Designing a binder for a bacterial HepT-like domain-containing protein

The site on this protein is a mostly helical surface where hydrophobic side chains lie among amides and charged groups. A binder has to cover the greasy patches without stranding their polar neighbors, using side chains that fit the available space. Every structure and binding outcome here comes from a predictive model, not from measurement.

Target sequence: MLAIFLDVQTELKEIFKEYTVLQKKLTAVSKTEDPDIMDSHIRAIAGCTHSIYIGMENILKSLIKYLDKELPVGDDWHIQLIKRAKYPNENIRPAIISEETSNLLDELRGFRHVFRSKYHSLLIPEKVLERANDAINVFNKFTEDIELFIKKYEAGK

Starting binder, with two helices joined by a loop: MSKEELKEKLEQKLQQLQFHNIALEALMKVFAKFPSDKAKEIIERSKVTIERNKKEIEAIKKALEKL

Predicted structure:
């Protein structure tokens, strides 16, 4: 197994740790009626959701940089990264992620701007929870896609 | 794939599916506090996913018992 694939597998384990924190915060929110405690957990949920997305984005960056020998550039590079990952690169590699995974990642990509805003008081709880739902549903699918990709690549497919 | 590698992969998959269901159940309880058409849609989709995961969890548990 190539060293890059071992690094990717290690990163997936780190993202899973963040996912476990996300689940714990969701459980805490479900059990409280205190609006200040709820607000604190919503902010933590936003942070966990963002970190999960960044981790998956970094995996795709690392794979595409290593295998394709280049990364997308320009103002829309985040969009192009996900797009490149869902298509094979002829004679180099199969697709890295499925269409389903790419669509969910694209929803989460938009959230990075909201989380990076100067004022987290602009976080809308319902929108944070919708993105947390996206992160919860995409991470296992992303992990499966990455594991399948590594298998196909090493088998020469 | 060795017997030990297969066991490790199945245990990893089992953990991922179990945790996915725990997270979905927590999320559904939270969305019940923010009622909307979108929240209802998410709750219903989550129930479908939970049931699918339960079936796969059962299959993996049976496979592990045979190793």
């Amino acid at each position: 197994m190539l060293a890059i694939f071992l690094d990717v597998q290690t990163e997936l384990k780190e993202i899973f740790k963040e996912y476990t924190v996300l689940q714990k915060k969701l459980t805490a929110v479900s059990k409280t009626e205190d609006p200040d405690i709820m607000d604190s957990h919503i902010r933590a949920i936003a942070g966990c959701t963002h970190s999960i997305y960044i981790g998956m984005e970094n995996i795709l960056k690392s794979l595409i940089k290593y295998l394709d020998k280049e990364l997308p550039v320009g103002d829309d590079w985040h969009i192009q990264l996900i797009k490149r990952a869902k298509y094979p690169n002829e004679n180099i590699r199969p697709a890295i992620i499925s269409e389903e995974t790419s669509n969910l990642l694209d929803e989460l990509r938009g959230f990075r701007h909201v989380f990076r805003s100067k004022y987290h008081s602009l976080l809308i709880p319902e929108k944070v929870l919708e993105r947390a739902n996206d992160a919860i549903n995409v991470f296992n699918k992303f992990t499966e896609d990455i594991e399948l990709f590594i298998k196909k690549y090493e088998a020469g497919k | 794939m060795s017997k030990e590698e297969l066991k490790e992969k199945l245990e990893q998959k089992l953990q991922q599916l179990q945790f996915h269901n725990i997270a979905l159940e927590a999320l559904m309880k939270v969305f019940a506090k923010f009622p909307s058409d979108k929240a209802k849609e998410i709750i219903e989709r989550s129930k479908v996913t939970i049931e699918r995961n339960k079936k796969e969890i059962e299959a993996i548990k049976k496979a592990l018992e045979k190793l």

All edits are in the binder. Each variant is made from, and compared with, the parent sequence, meaning the best design so far.

1. Binder F34, in the loop, rests against target M38, P125, E126 and L129. What does F34->H do? Result: The variant scores level with the parent sequence, which stays. Histidine makes no lasting contact, so the original packing appears dispensable.

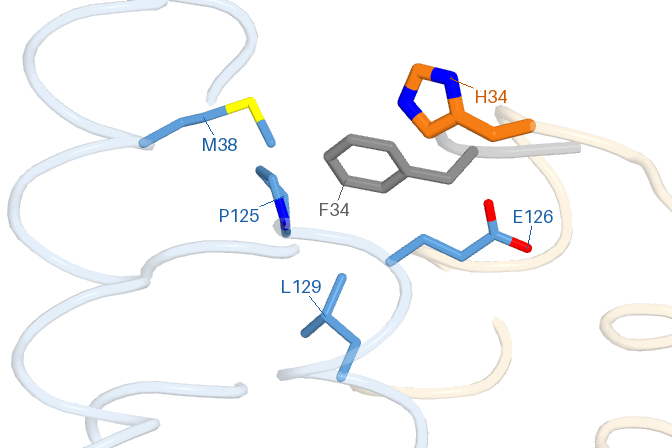
F34->H near target M38, P125, E126 and L129, with the old side chain gray, the new one orange and target residues blue. Throughout, dashed lines are the polar contacts of just the one model drawn; the description keeps to bonds found in a majority of the models.

2. In helix 1, binder Q16 hydrogen-bonds to the backbone of target N140, L24 touches target I136, and V30 meets target L26, V29, S30 and L129. How do Q16->N, L24->V and V30->Q fare together? Result: The variant is predicted to bind much more weakly. N16 loses the hydrogen bond, V24 hardly reaches target I136, and Q30 bonds to the backbone of target V29 but leaves target L26 and S30. Thinner hydrophobic packing may contribute, though no edit is isolated.

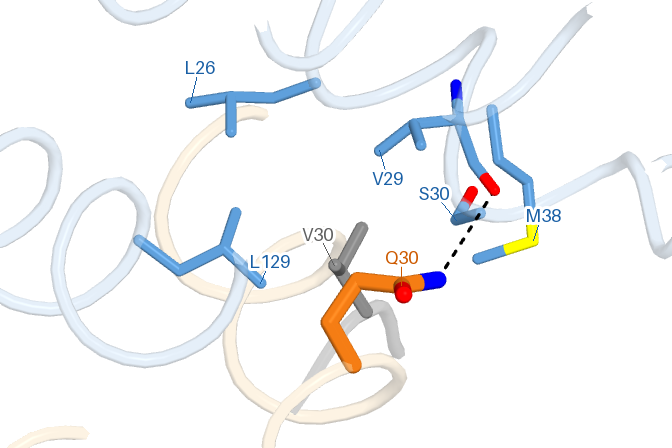
V30->Q beside target L26, V29, S30 and L129.

3. Binder Q12 has no regular partner, F34 covers the patch around target P125, and K38 in helix 2 lies against target E130. What follows from Q12->M, F34->I and K38->R? Result: The modelled interface is about as good as before, and the edits are dropped. M12 reaches target K13, I34 touches only target E126, and R38 sits near the similarly positive target R131. Gains and losses may cancel.

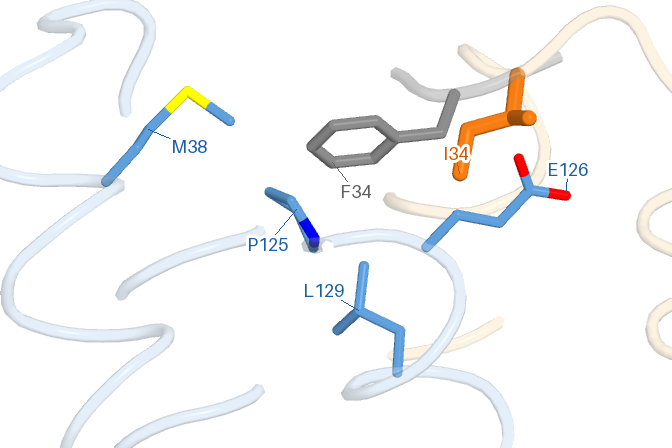
F34->I with target M38, P125, E126 and L129.

4. Q16->I removes the binder amide that bonds to the backbone of target N140. Does that matter? Result: Predicted binding is essentially unchanged, so glutamine stays. Isoleucine nestles against target F16 and N140, perhaps replacing the bond with nonpolar contact.

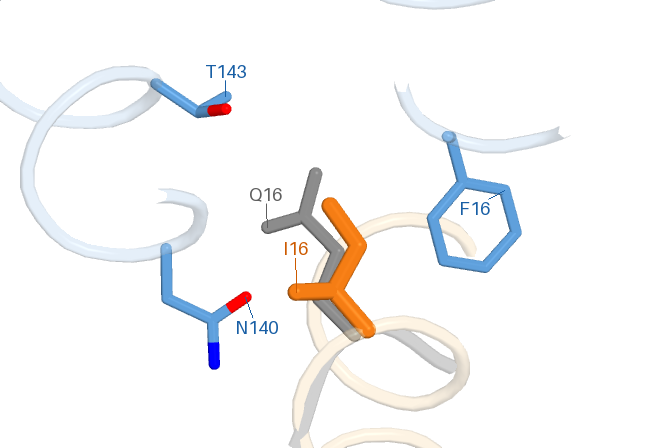
Q16->I among target F16, N140 and T143.

5. Binder I42, in helix 2, leans on target N133. What happens with I42->N? Result: The variant scores below the parent sequence. Asparagine only grazes target E130 and N133, which suggests that isoleucine's nonpolar bulk suits this spot better than an amide does.

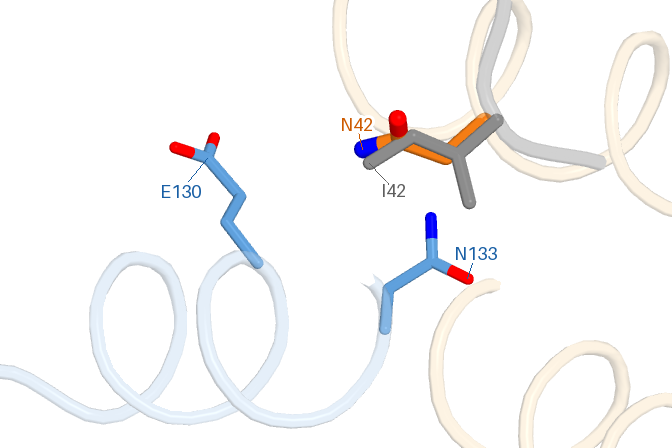
I42->N facing target E130 and N133.

6. Binder L17 skims target N140, F19 lies on target F16, T20 and Q23, and S46 brushes target N133. What do L17->F, F19->L and S46->R do? Result: The modelled interface deteriorates. F17 makes little contact, L19 keeps its partners and adds target Y19, and R46 bonds to target N133. Elsewhere, binder K13 loses its salt bridge to target E144 and Q16 its hydrogen bond, losses that may outweigh the gains.

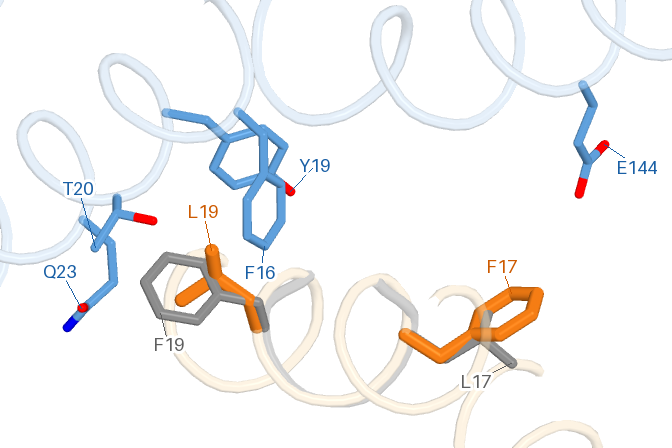
F19->L and L17->F with target F16, Y19, T20, Q23 and E144.

7. Binder F31 in helix 1 covers target L129 and E130. How does F31->K, which puts a positive charge near that glutamate, compare? Result: It scores far below the parent sequence. Lysine still touches target L129 but loses E130 and forms no salt bridge. A broad ring probably covers this patch better than a flexible, charged chain.

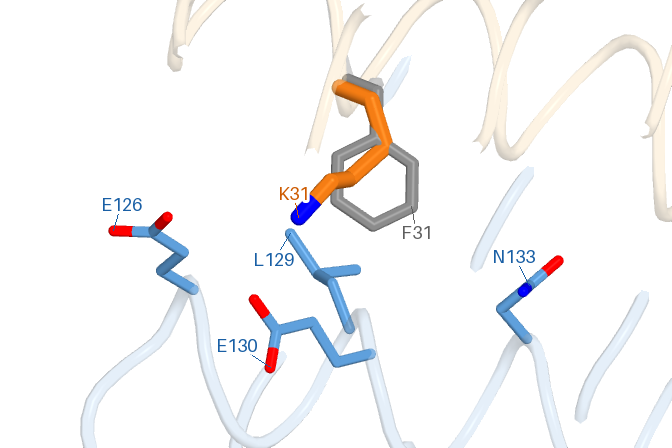
F31->K beside target E126, L129, E130 and N133.

8. Binder L17 has only glancing contact with target N140. What is the effect of L17->I? Result: The two designs score alike, and leucine stays. Isoleucine is just as peripheral, which probably explains the tie.

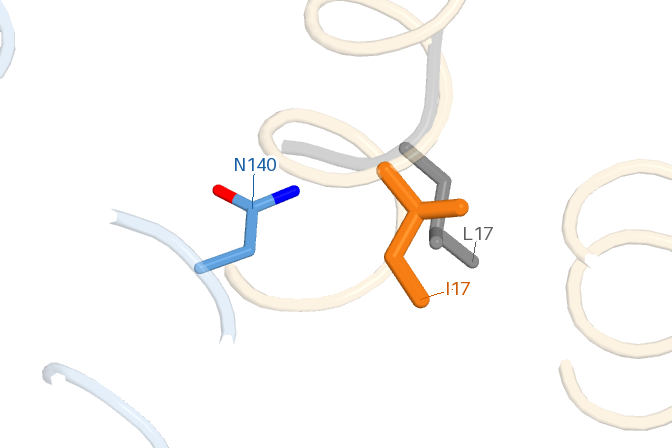
L17->I near target N140.

9. Along helix 1, binder I22 touches target Q23, L27 touches target L26 and N133, and V30 meets target L26, V29, S30 and L129. What comes of I22->L, L27->I and V30->T? Result: The variant is predicted to bind more tightly and becomes the parent sequence, carrying all three edits forward. L22 and I27 keep the same partners, while T30 retains only target L129. The contacts do not explain the gain, and no single edit can be credited.

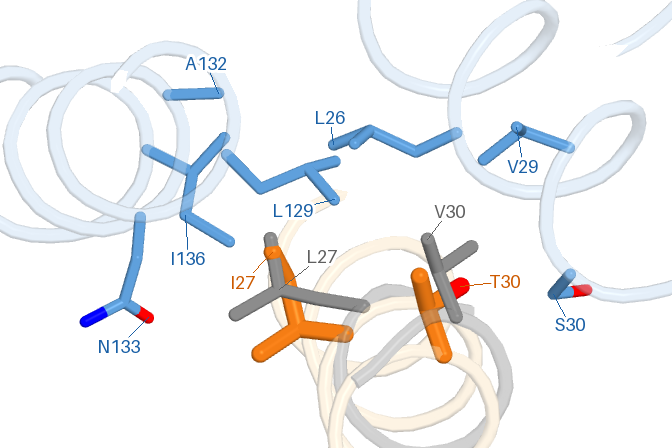
L27->I and V30->T among target L26, V29, S30, L129, N133 and I136.

10. Binder Q15 touches target F16, A23 sits against target Q23 and I136, and A26 against target L26 and T27. How do Q15->H, A23->V and A26->P fare? Result: The modelled interface deteriorates sharply. H15 scarcely meets target F16, V23 adds target Y19, and P26 keeps its partners, while binder H20 and L24 lose interactions with target I136. Valine may crowd the interface, and proline, lacking a backbone NH, may distort helix 1.

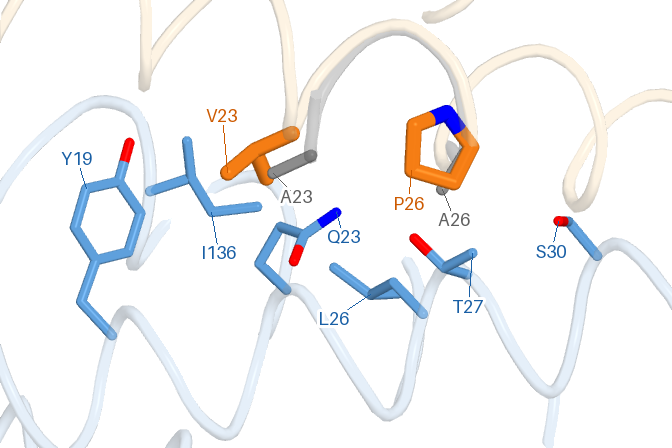
A23->V and A26->P with target Y19, Q23, L26, T27 and I136.

11. Binder H20 rests on target I136 and hydrogen-bonds to its backbone and to target N137 and N140. Binder Q15 touches target F16, and A26 target L26 and T27. What do Q15->V, H20->W and A26->S do? Result: Predicted binding is weaker, and the binder docks differently. W20 lies on target L129, E130 and N133, S26 bonds to the backbone of target S30, and V15 has no partner. Losing histidine's hydrogen bonds could explain the shift.

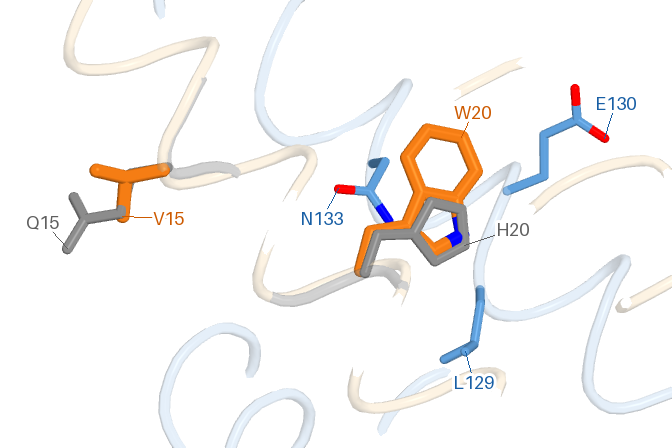
H20->W and Q15->V near target L129, E130 and N133, with the parent binder overlaid on the variant's pose.

12. Binder L24 touches target I136, and I27 target L26 and N133. Binder K33 bonds to the backbone of target V29, S30 and T32 and pairs with target E33. What follows from L24->K, I27->V and K33->Q? Result: The variant scores far below the parent sequence, and the model cannot place it reliably. Charge beside target I136, a smaller residue at 27 and removal of the salt bridge are all possible causes.

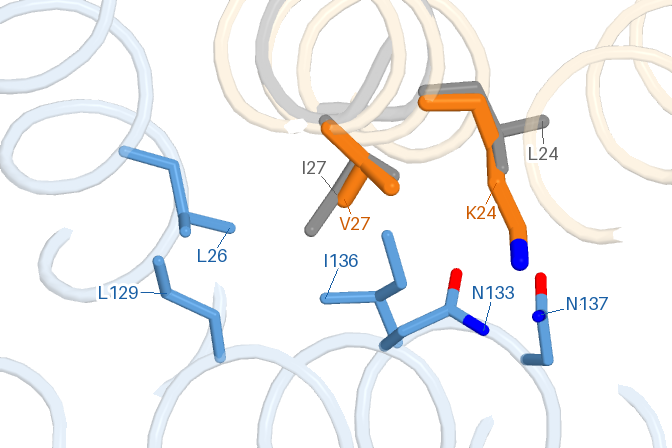
L24->K and I27->V near target L26, N133 and I136, with the variant overlaid on the parent's pose.

13. Binder F19 now contacts target F16, Y19, T20 and Q23, A26 meets target L26 and T27, and E56 in helix 2 sits near another acid, target E144. How do F19->Y, A26->G and E56->P compare? Result: The modelled interface holds steady, and the parent sequence stays. Tyrosine keeps the ring's partners, glycine makes only faint contact, and proline none. Relief of charge repulsion may offset the loss of binder K13's salt bridge.

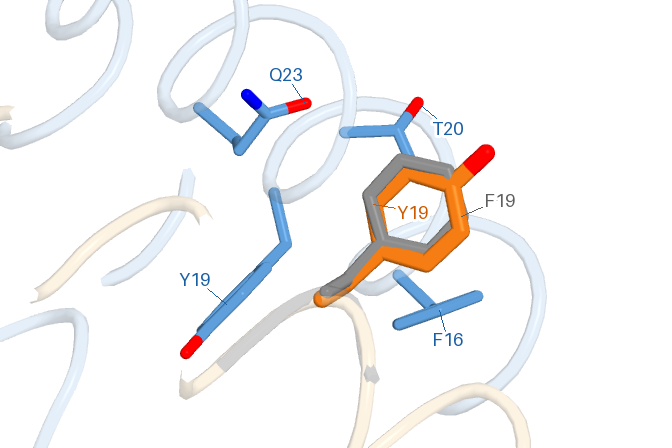
F19->Y against target F16, Y19, T20 and Q23.

14. The methyl group of binder A23 sits against target Q23 and I136. What does A23->G do? Result: The variant is predicted to bind far more weakly. Glycine hardly reaches either partner, and binder Q15, Q16 and L22 lose their packing too. The methyl probably fills a small space, and glycine may also loosen the helix.

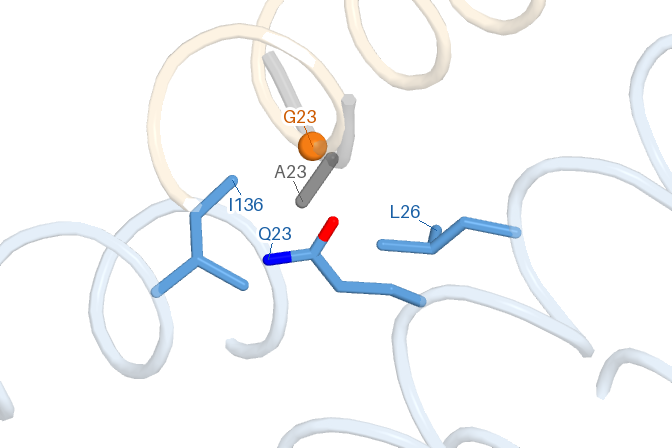
A23->G with target Q23, L26 and I136.

15. Binder Q16 now touches target F16, I27 meets target L26 and N133, and I42 skims target E130 and N133. What happens with Q16->Y, I27->L and I42->K? Result: The variant falls well below the parent sequence. Y16 adds target T143, L27 keeps the same partners, and K42 pairs with target D134 but approaches the positive target R131. A polar residue at 42 may again be costly, though the other edits could share responsibility.

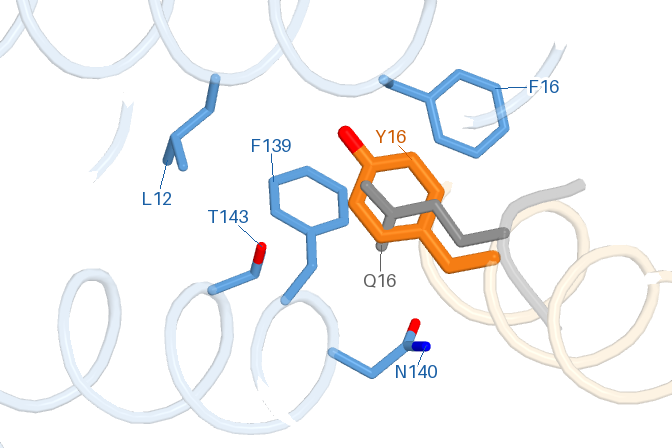
Q16->Y among target F16, F139, N140 and T143.

16. Binder F19 lies on target F16, Y19, T20 and Q23, K29 touches target S30, and F34 now only brushes target M38 and L129. What do F19->L, K29->Q and F34->W do? Result: Predicted binding barely moves, and none is kept. L19 loses target Y19, Q29 bonds to target S30, and W34 covers target P125, E126 and L129. Once more, packing at 34 seems to matter little.

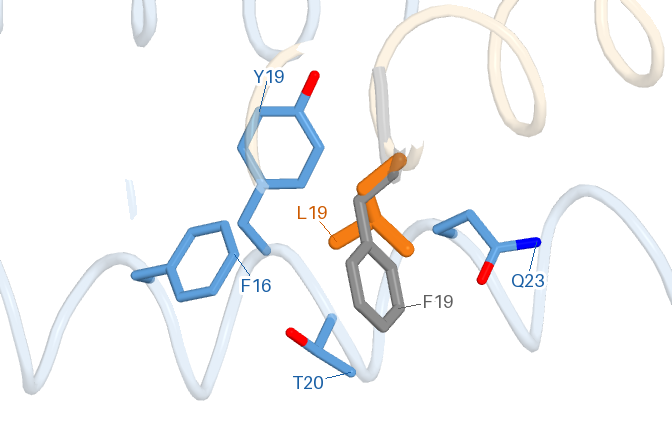
F19->L beside target F16, Y19, T20 and Q23.

17. Binder Q16 and F19 both touch target F16, while H20 bonds to target I136, N137 and N140. How do Q16->N, F19->Y and H20->R fare? Result: The variant scores far lower, with no dependable docking arrangement. Y19 was tolerated in variant 13, so suspicion falls on N16 and R20. Long, charged arginine may be unable to reproduce histidine's bonds.

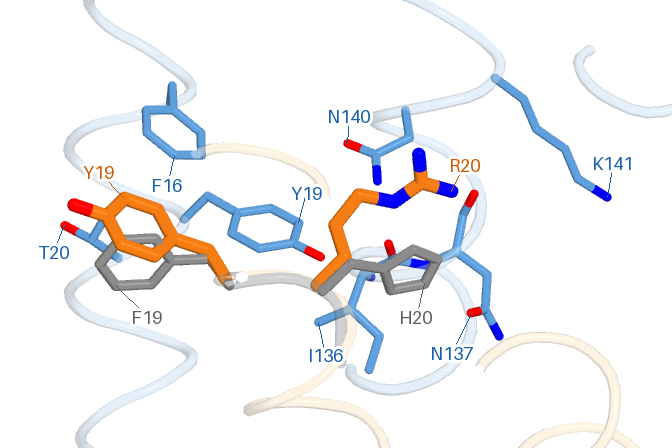
F19->Y and H20->R near target F16, Y19, I136, N137 and N140, with the variant overlaid on the parent's pose.

18. F19->A removes the binder ring that spans target F16, Y19, T20 and Q23. What is the effect? Result: The modelled interface improves, and this variant becomes the parent sequence. Alanine touches only target F16 and Y19. The contacts alone do not explain this, but a small, helix-favoring residue may let helix 1 settle more comfortably.

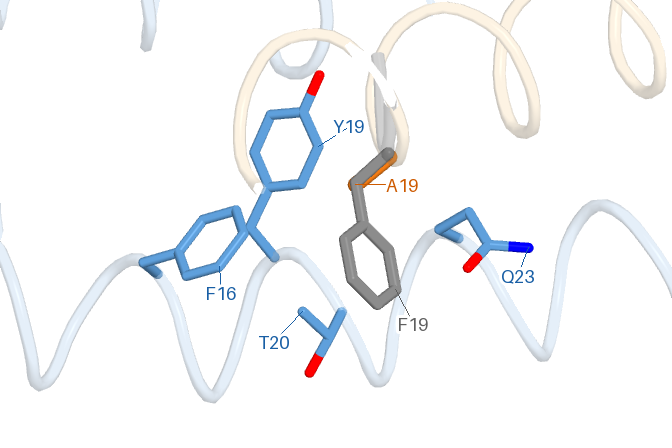
F19->A facing target F16, Y19, T20 and Q23.

19. Binder K13 forms a salt bridge with target E144, L22 touches target Q23, and T49 in helix 2 has no regular partner. What comes of K13->R, L22->K and T49->I? Result: The variant scores on a par with the parent sequence and is not kept. R13 preserves the bridge, K22 still meets target Q23, and I49 only grazes target N137, so the interactions are probably near equivalent.

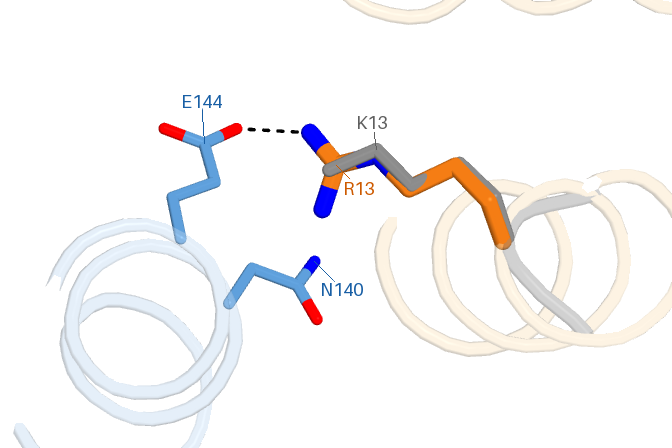
K13->R with target N140 and E144.

The best design overall is variant 18, carrying F19->A, I22->L, L27->I and V30->T. It is predicted to bind much more tightly than the starting binder, and its interface is modelled with confidence.

Final sequence: MSKEELKEKLEQKLQQLQAHNLALEAIMKTFAKFPSDKAKEIIERSKVTIERNKKEIEAIKKALEKL

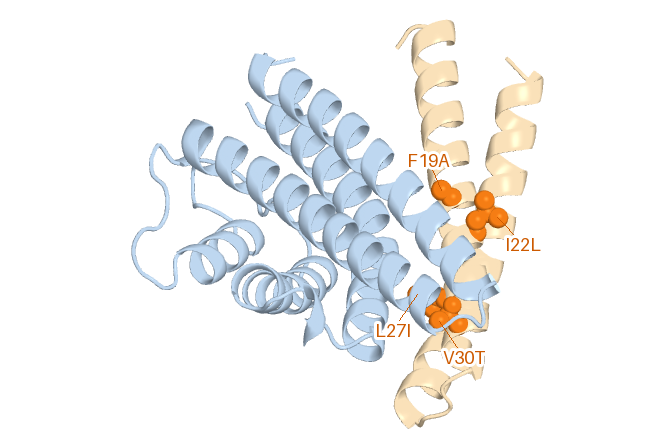
The final complex, with the target pale blue, the binder pale orange and side chains that differ from the start as orange spheres.

The predictions favor an interface carried mainly by binder helix 1. Single edits give the firmest guidance: alanine rather than phenylalanine at 19 facing target F16 and Y19, alanine at 23 against target Q23 and I136, and phenylalanine at 31 over target L129 and E130. In helix 2, nonpolar isoleucine is preferred to asparagine at 42.

Combined edits more tentatively support histidine at 20 for hydrogen bonds around target N137 and N140, leucine at 24 against target I136, and L22, I27 and T30 as a set. Positive residues at binder 13 and 33 pair with target E144 and E33, though their value is never isolated. Binder positions 17 and 34 appear tolerant.

The predictions argue against glycine at binder 23, lysine at 31 and asparagine at 42 and, less certainly, against proline at 26 or bulky replacements for H20. On this target, modelled fit counts for more than simply adding contacts.